# Substitutions in a minibinder against a GntR family regulator

A serine on one strand of the target meets the starting binder through both its backbone and its side chain. The target is a GntR family transcriptional regulator from Streptosporangiales, possibly a single domain of it, and the binder is a 63-residue miniprotein.

Target sequence: MEVAVRSDDVGTLDVADYTPAYAKVAAAIREAILFGELAPGQAIPSEAQLVQQYGVARETVRRAVAMLRGEGLIVTEHARGSYVREVPERREVIIRPAAVVTSRMPTADERDRLDLPEGVPVLVVEQSGQTEMYPADRVQLRVQG

Starting binder: MIDNLFYYKVILKFKGKTLKFYIEVNTSVEVILKDGSKYILPGPKDGKNQEKIIDIDDEEEEQ

Predicted structure:
Amino acid sequence: MEVAVRSDDVGTLDVADYTPAYAKVAAAIREAILFGELAPGQAIPSEAQLVQQYGVARETVRRAVAMLRGEGLIVTEHARGSYVREVPERREVIIRPAAVVTSRMPTADERDRLDLPEGVPVLVVEQSGQTEMYPADRVQLRVQG
Amino acid sequence: MIDNLFYYKVILKFKGKTLKFYIEVNTSVEVILKDGSKYILPGPKDGKNQEKIIDIDDEEEEQ
Repeated sequence: MEVAVRSDDVGTLDVADYTPAYAKVAAAIREAILFGELAPGQAIPSEAQLVQQYGVARETVRRAVAMLRGEGLIVTEHARGSYVREVPERREVIIRPAAVVTSRMPTADERDRLDLPEGVPVLVVEQSGQTEMYPADRVQLRVQG
Repeated sequence: MIDNLFYYKVILKFKGKTLKFYIEVNTSVEVILKDGSKYILPGPKDGKNQEKIIDIDDEEEEQ
């Protein structure tokens, strides 16, 4: 890690564009989940293991894990750590051209009403003058023309 | 819409049609096109609202 360049010279330090480390760690874990290397219900490697495996700072690992949790891919429980979230089934939702889809975290009321675990976003689909709300982990959006 | 949240506005274009996605930080959207290809649209990592246009012409049309 090249962190030796300090702020003594507060001018612009131009560095080539590159992906932030936390995003790279998150992407690697996301791929492991999508390819089944980390199965639903399986524990994610500990923070210490991820630090060692990827050669990054602890804060970087925590940010990557927070990103994956916000995406609904993992669940973190107090004192148990993080594991791949289990999704029993997904139903298809047909979206037509001109549909508007919003992916956001639910309000507290919406979370209670939909019985959503922490970290699971909602998909709000607006089409044909109607608005429907779905748990993001329980639907696949299919475009139909 | 929540004013203090960050999001991408993603416009997915294909075959002269469009779909609009508003994707907040820490969320994503998975979309399946008619040819079975999947597109995962991640939200912003942090920072500012952004707009992104993804033009998916049918460069390889499969029946």

That serine is S103. The binder's second strand pairs with the target strand leading up to it, while its third pairs with target L141 and V143. All structures and effects on binding described here are computed, not measured. Each variant is compared with the baseline, the best design so far, and every substitution is in the binder.

## E24->M

Problem. Binder E24, on the second strand, makes a backbone hydrogen bond with target S103 and rests against R104. What does methionine do here?

Solution. The variant comes out ahead in the prediction and becomes the baseline. M24 keeps those contacts and also packs against target S103. Its flexible, nonpolar side chain probably covers this surface better than a carboxylate does.

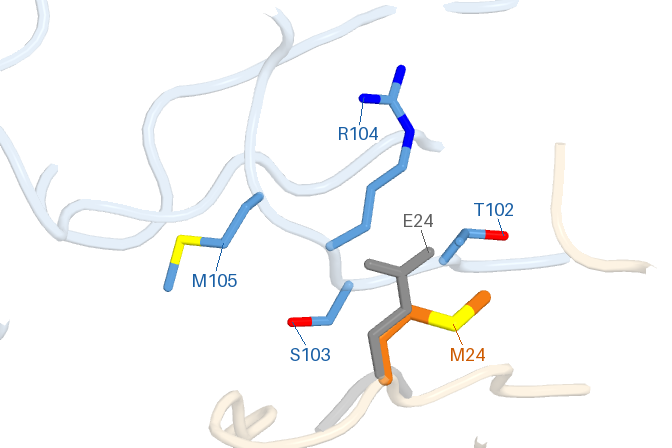
E24->M, with the old side chain gray, the new one orange, and target T102, S103, R104 and M105 blue. These views use one predicted model apiece and draw its polar contacts as dashes; the text follows the consensus of the predictions, so the two can differ.

## I2->N and I23->Q

Problem. Binder I2, in a loop, has no consistent target contact, and second-strand I23 only grazes target S103. What if both become polar?

Solution. The pair is predicted to be very harmful, and no reliable bound arrangement emerges. The isoleucines may support the binder's own fold, but their effects cannot be separated.

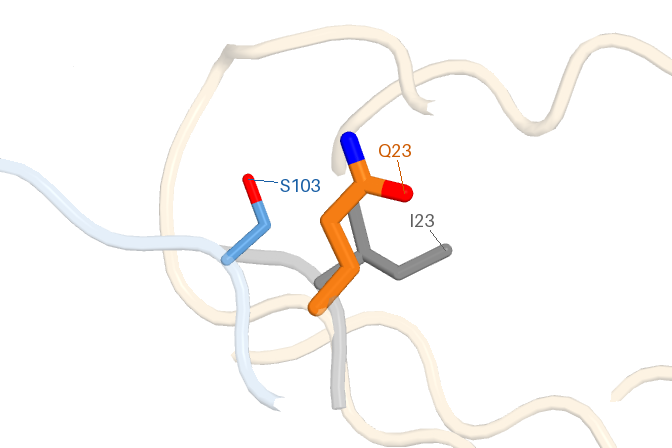
I23->Q beside target S103, overlaid on the baseline pose.

## L19->Y and K34->L

Problem. Binder L19, on the second strand, sits among target I95, R96, P97, A99 and V143, while loop residue K34 brushes target V143. How do tyrosine and leucine compare?

Solution. Together they are predicted to be harmless, with no real gain, so the baseline stays. Y19 hydrogen-bonds to the backbone of target G145 but leaves A99, and L34 meets target Q144. Binder F14 and F21 lose some packing, so gains and losses may cancel.

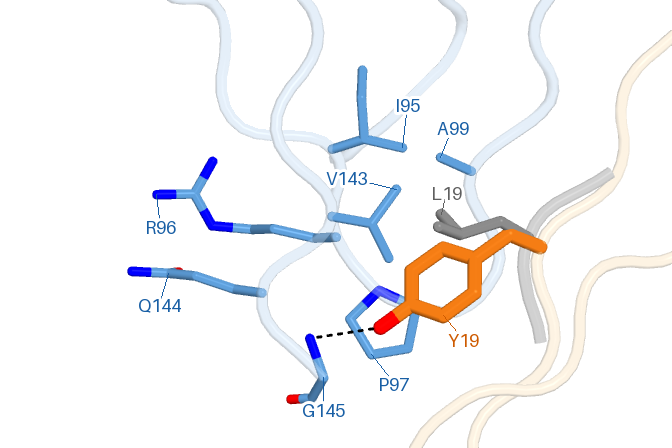
L19->Y among target I95, P97, A99, V143 and G145.

## T18->L and T27->F

Problem. Binder T18, on the second strand, skims target P97 to A99. Loop residue T27 hydrogen-bonds to the side chain and backbone of target S103 and lies against R104 and P121. What do larger, nonpolar residues do?

Solution. This variant comes out behind in the prediction. L18 stays peripheral, while F27 touches target S103, P121 and A136 without threonine's hydrogen bonds. Binder M24 and S28 also lose their backbone bonds to S103, making F27 the likelier cause, though it is not tested alone.

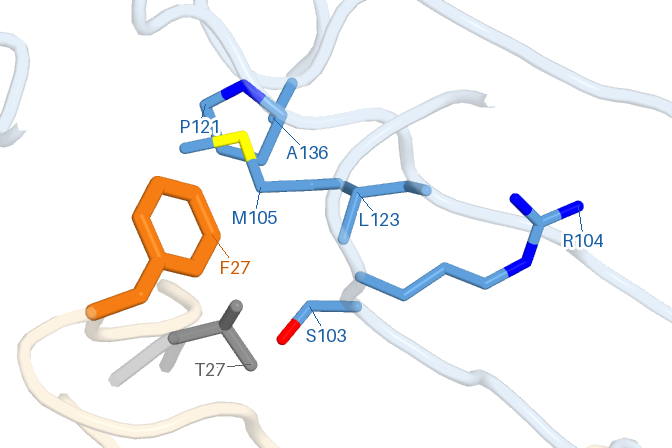
T27->F near target S103, R104, P121 and A136.

## L33->Q

Problem. Binder L33, on the third strand, leans on target V143. How does glutamine, similar in size but polar, fare?

Solution. It falls far behind in the prediction, with no dependable placement of the binder. A plausible reason is that an amide is costly to bury against valine, right beside the strand pairing.

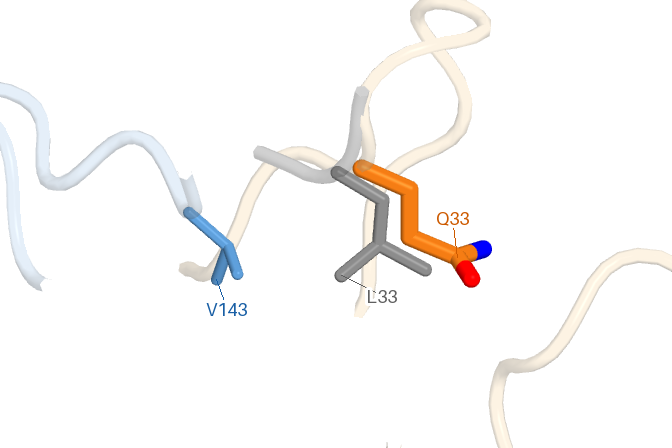
L33->Q beside target V143, overlaid on the baseline pose.

## K17->R

Problem. Binder K17, on the second strand, touches target P97 and hydrogen-bonds to the backbone of G145. What changes with arginine?

Solution. The prediction is about level, and lysine stays. R17 makes the same contacts, suggesting that either long, positive side chain can serve.

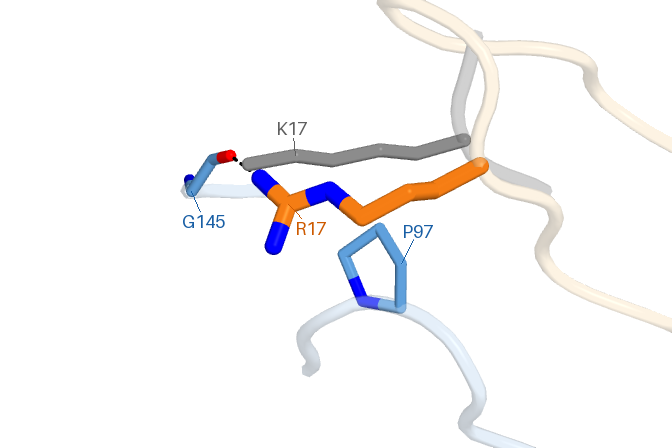
K17->R with target P97 and G145.

## M24->Q

Problem. Binder M24 pairs with the backbone of target S103 and packs against S103 and R104. What is the effect of glutamine?

Solution. The substitution is predicted to be harmful. Q24 keeps the backbone bond and the R104 contact but, like the original glutamate, lacks the packing on target S103. Methionine's advantage therefore seems to lie in being nonpolar, beyond simply being uncharged.

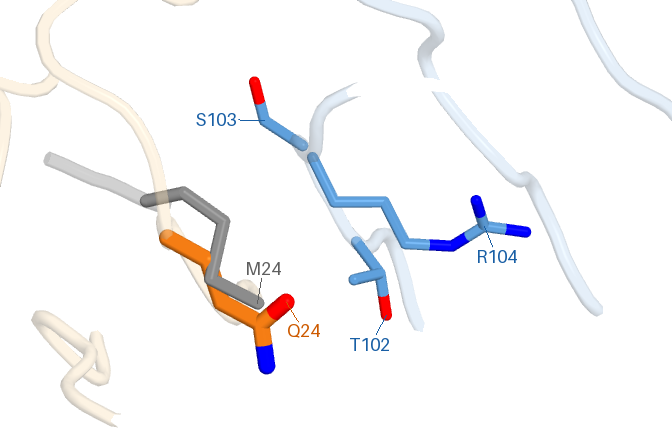
M24->Q along target T102, S103 and R104.

## T27->K

Problem. Binder T27 hydrogen-bonds to target S103, next to R104 and P121. What happens with lysine?

Solution. The variant comes out far behind in the prediction, and its bound position is uncertain. A long, positive side chain probably cannot reproduce threonine's short-range bonds, and target R104 may repel it.

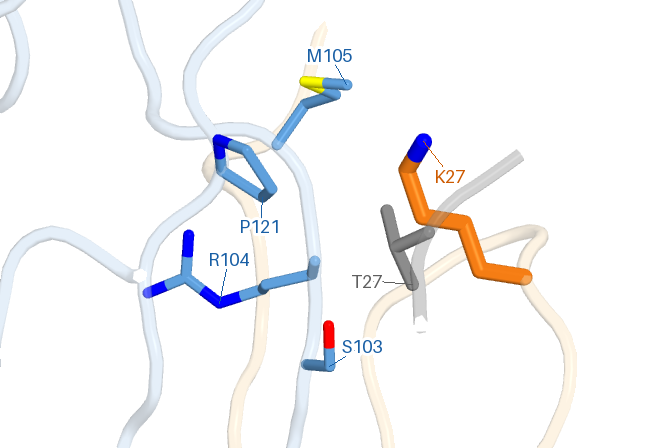
T27->K near target S103, R104, M105 and P121, overlaid on the baseline pose.

## T18->E and K34->P

Problem. Binder T18 has only glancing contact with target P97 to A99, as does K34 with target V143. How do glutamate and proline perform together?

Solution. The pair is predicted to be helpful, and both enter the baseline. E18 remains peripheral, P34 packs against target V143 and G145, and binder L19 loses contact with target A99. Proline may steady the loop after the third strand, but neither substitution can be credited alone.

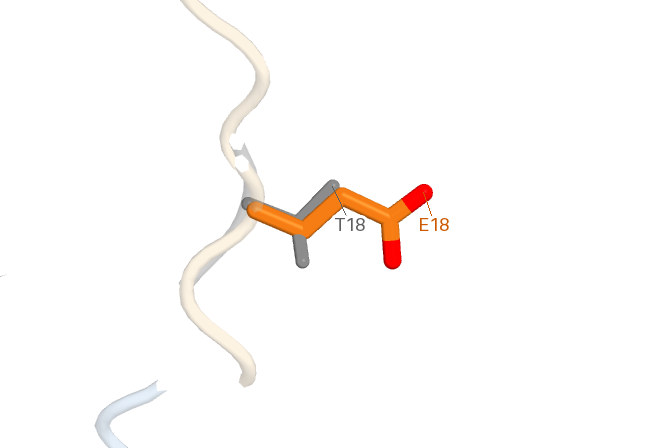
T18->E, with no target residue near enough to be drawn.

## E30->D

Problem. Binder E30, on the third strand, forms a salt bridge with target R90. What follows from shortening it by one methylene group?

Solution. The variant comes out far ahead in the prediction and is the new baseline. The binder shifts, and D30 bridges both R85 and R90 of the target while touching V87. Binder S28 gains a hydrogen bond to target R85, K38 reaches target V87, and Y8 meets target L34. The shorter acid probably lets the binder settle more closely across this face.

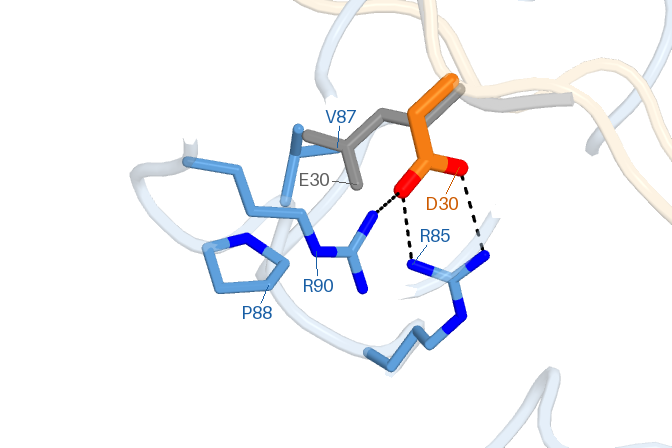
E30->D among target R85, V87, P88 and R90.

## M24->E

Problem. Binder M24 still lies against target S103 and R104. With D30 in place, what does restoring glutamate do?

Solution. The reversal is predicted to be very harmful. E24 keeps its backbone bond but stops packing on target S103, the binder shifts, and T27 loses its hydrogen bonds to that serine. Nonpolar coverage again appears to matter more than a charge complementary to target R104.

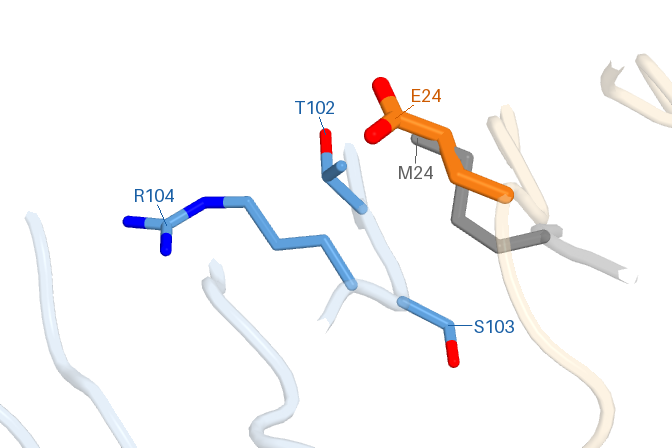
M24->E along target T102, S103 and R104.

## L19->M

Problem. Binder L19 now contacts target I95, P97, A99 and V143. How does unbranched methionine compare?

Solution. It lands far behind in the prediction. M19 keeps those contacts and adds target R96, yet binder I40 loses its packing on target I33, P40 and V87. The local contacts do not explain this result.

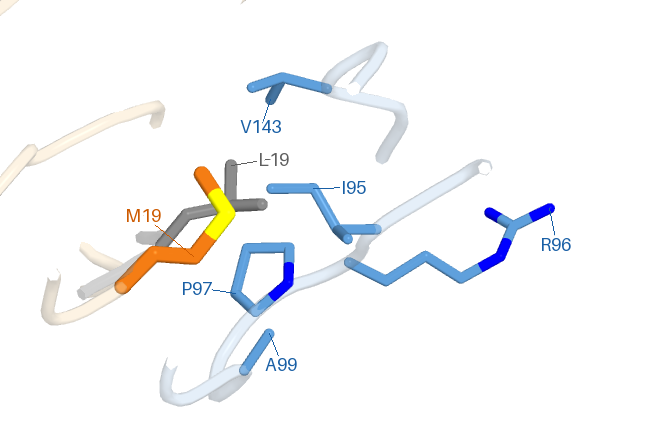
L19->M among target I95, R96, P97, A99 and V143.

## V29->H

Problem. Binder V29, on the third strand, lightly touches target S103, L123 and L141. What does a larger, polar ring do?

Solution. Histidine is predicted to be harmful. H29 hydrogen-bonds to target S103, but the binder moves, M24 loses its packing on that serine, and T27 loses its bond to the serine's backbone. The new bond apparently displaces a better arrangement.

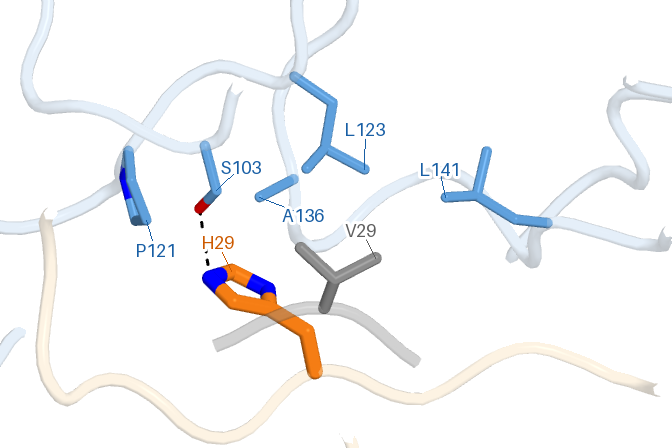
V29->H near target S103, P121, L123, A136 and L141.

## V29->A

Problem. Binder V29 just reaches target S103, L123 and L141. What if it shrinks to alanine?

Solution. The prediction puts this variant far behind. A29 grazes only target L123, the binder shifts, and binder D30 and K38 stop packing on target V87. Taken with histidine, this suggests that valine acts as a spacer of suitable size and shape.

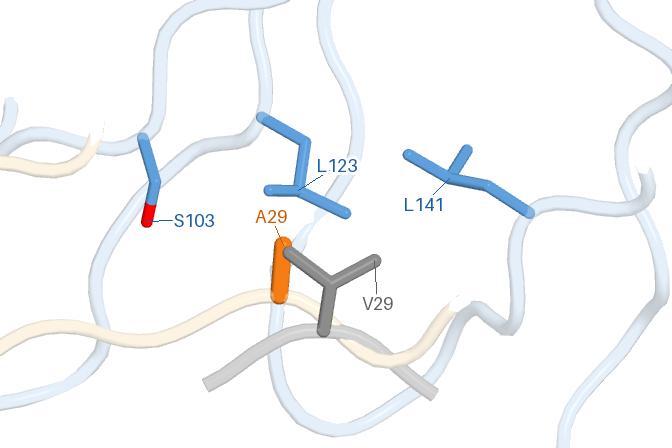
V29->A near target S103, L123 and L141.

## T27->N

Problem. Binder T27 offers a hydroxyl to target S103 and contacts R104 and P121. How does asparagine, also small and polar, fare?

Solution. It is predicted to be very harmful. N27 touches target S103 and P121 without hydrogen-bonding, and binder S28 and D30 lose their links to target R85. As with phenylalanine and lysine, the missing feature is probably threonine's precisely placed hydroxyl.

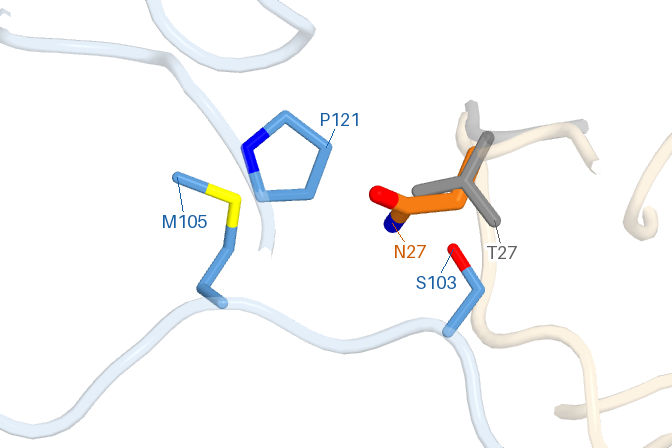
T27->N near target S103, M105 and P121.

## L19->M and Y39->L

Problem. Binder L19 sits against target I95, P97, A99 and V143, and fourth-strand Y39 covers target G36. What happens when both change?

Solution. The pair comes out far behind in the prediction. M19 again adds target R96, L39 has no lasting target contact, and the bonds from binder S28 and D30 to target R85 disappear. Because L19->M alone is already very harmful in the prediction, the share due to Y39->L is unclear.

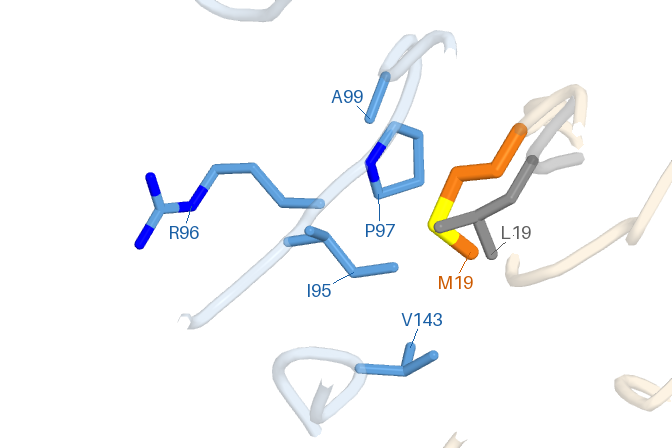
L19->M in the paired variant, with target I95, R96, P97, A99 and V143.

## I53->H

Problem. Binder I53, on the fifth strand, makes marginal contact with target F35. What does histidine do there?

Solution. The substitution is predicted to be very harmful. H53 is just as marginal, but binder S28 loses its bond to target R85, and I40 leaves target I33 and P40. Direct contacts offer no explanation, though isoleucine may help shape the binder's sheet.

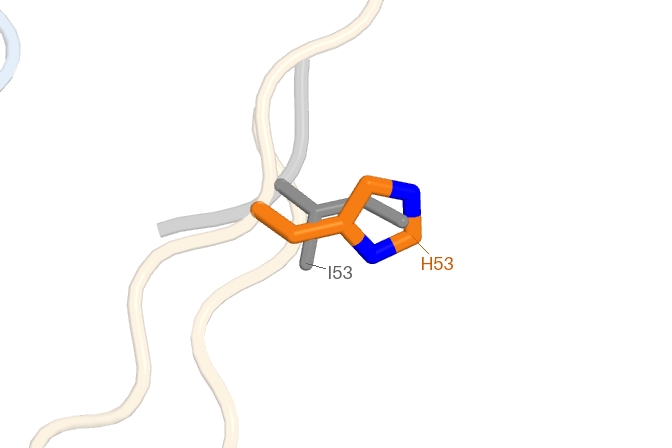
I53->H, with no target residue close enough to show.

## The resulting design

The best design carries T18->E, E24->M, E30->D and K34->P. It comes out far ahead of the start in the prediction, with a confidently modelled interface.

Final binder: MIDNLFYYKVILKFKGKELKFYIMVNTSVDVILPDGSKYILPGPKDGKNQEKIIDIDDEEEEQ

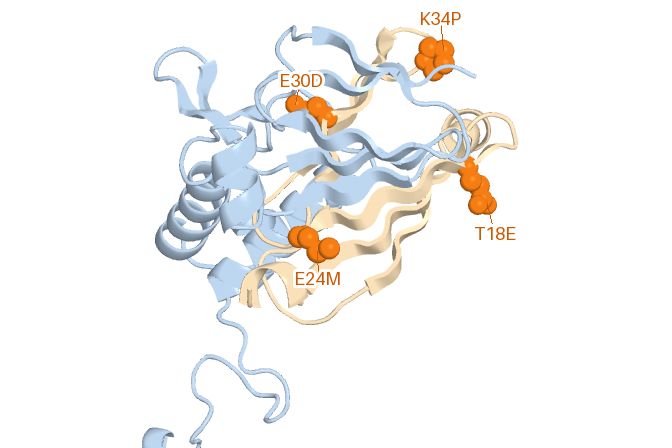
The final complex, with the target pale blue, the binder pale orange, and the substituted side chains as orange spheres.

## What this target wants from a binder

The predictions favor a binder that pairs backbones with two target strands, using K20, Y22 and M24 along target A99 to S103, and I32 along target L141 to V143. Around target S103, they favor nonpolar methionine at binder position 24, threonine at 27 and valine at 29. A short acid at 30 suits target R85 and R90, and leucines at 19 and 33 suit the surface around target V143. Lysine or arginine serves at 17, while E18 and P34 are supported only as a pair. Binder I40, L41, P42 and I54 cover target I33 to F35 in the model, though no variant tests them.

The predictions disfavor polar residues at binder positions 24 and 33, methionine at 19, and every replacement tried at 27 and 29. They also argue against treating I53, or I2 and I23 together, as free to change merely because they make little target contact.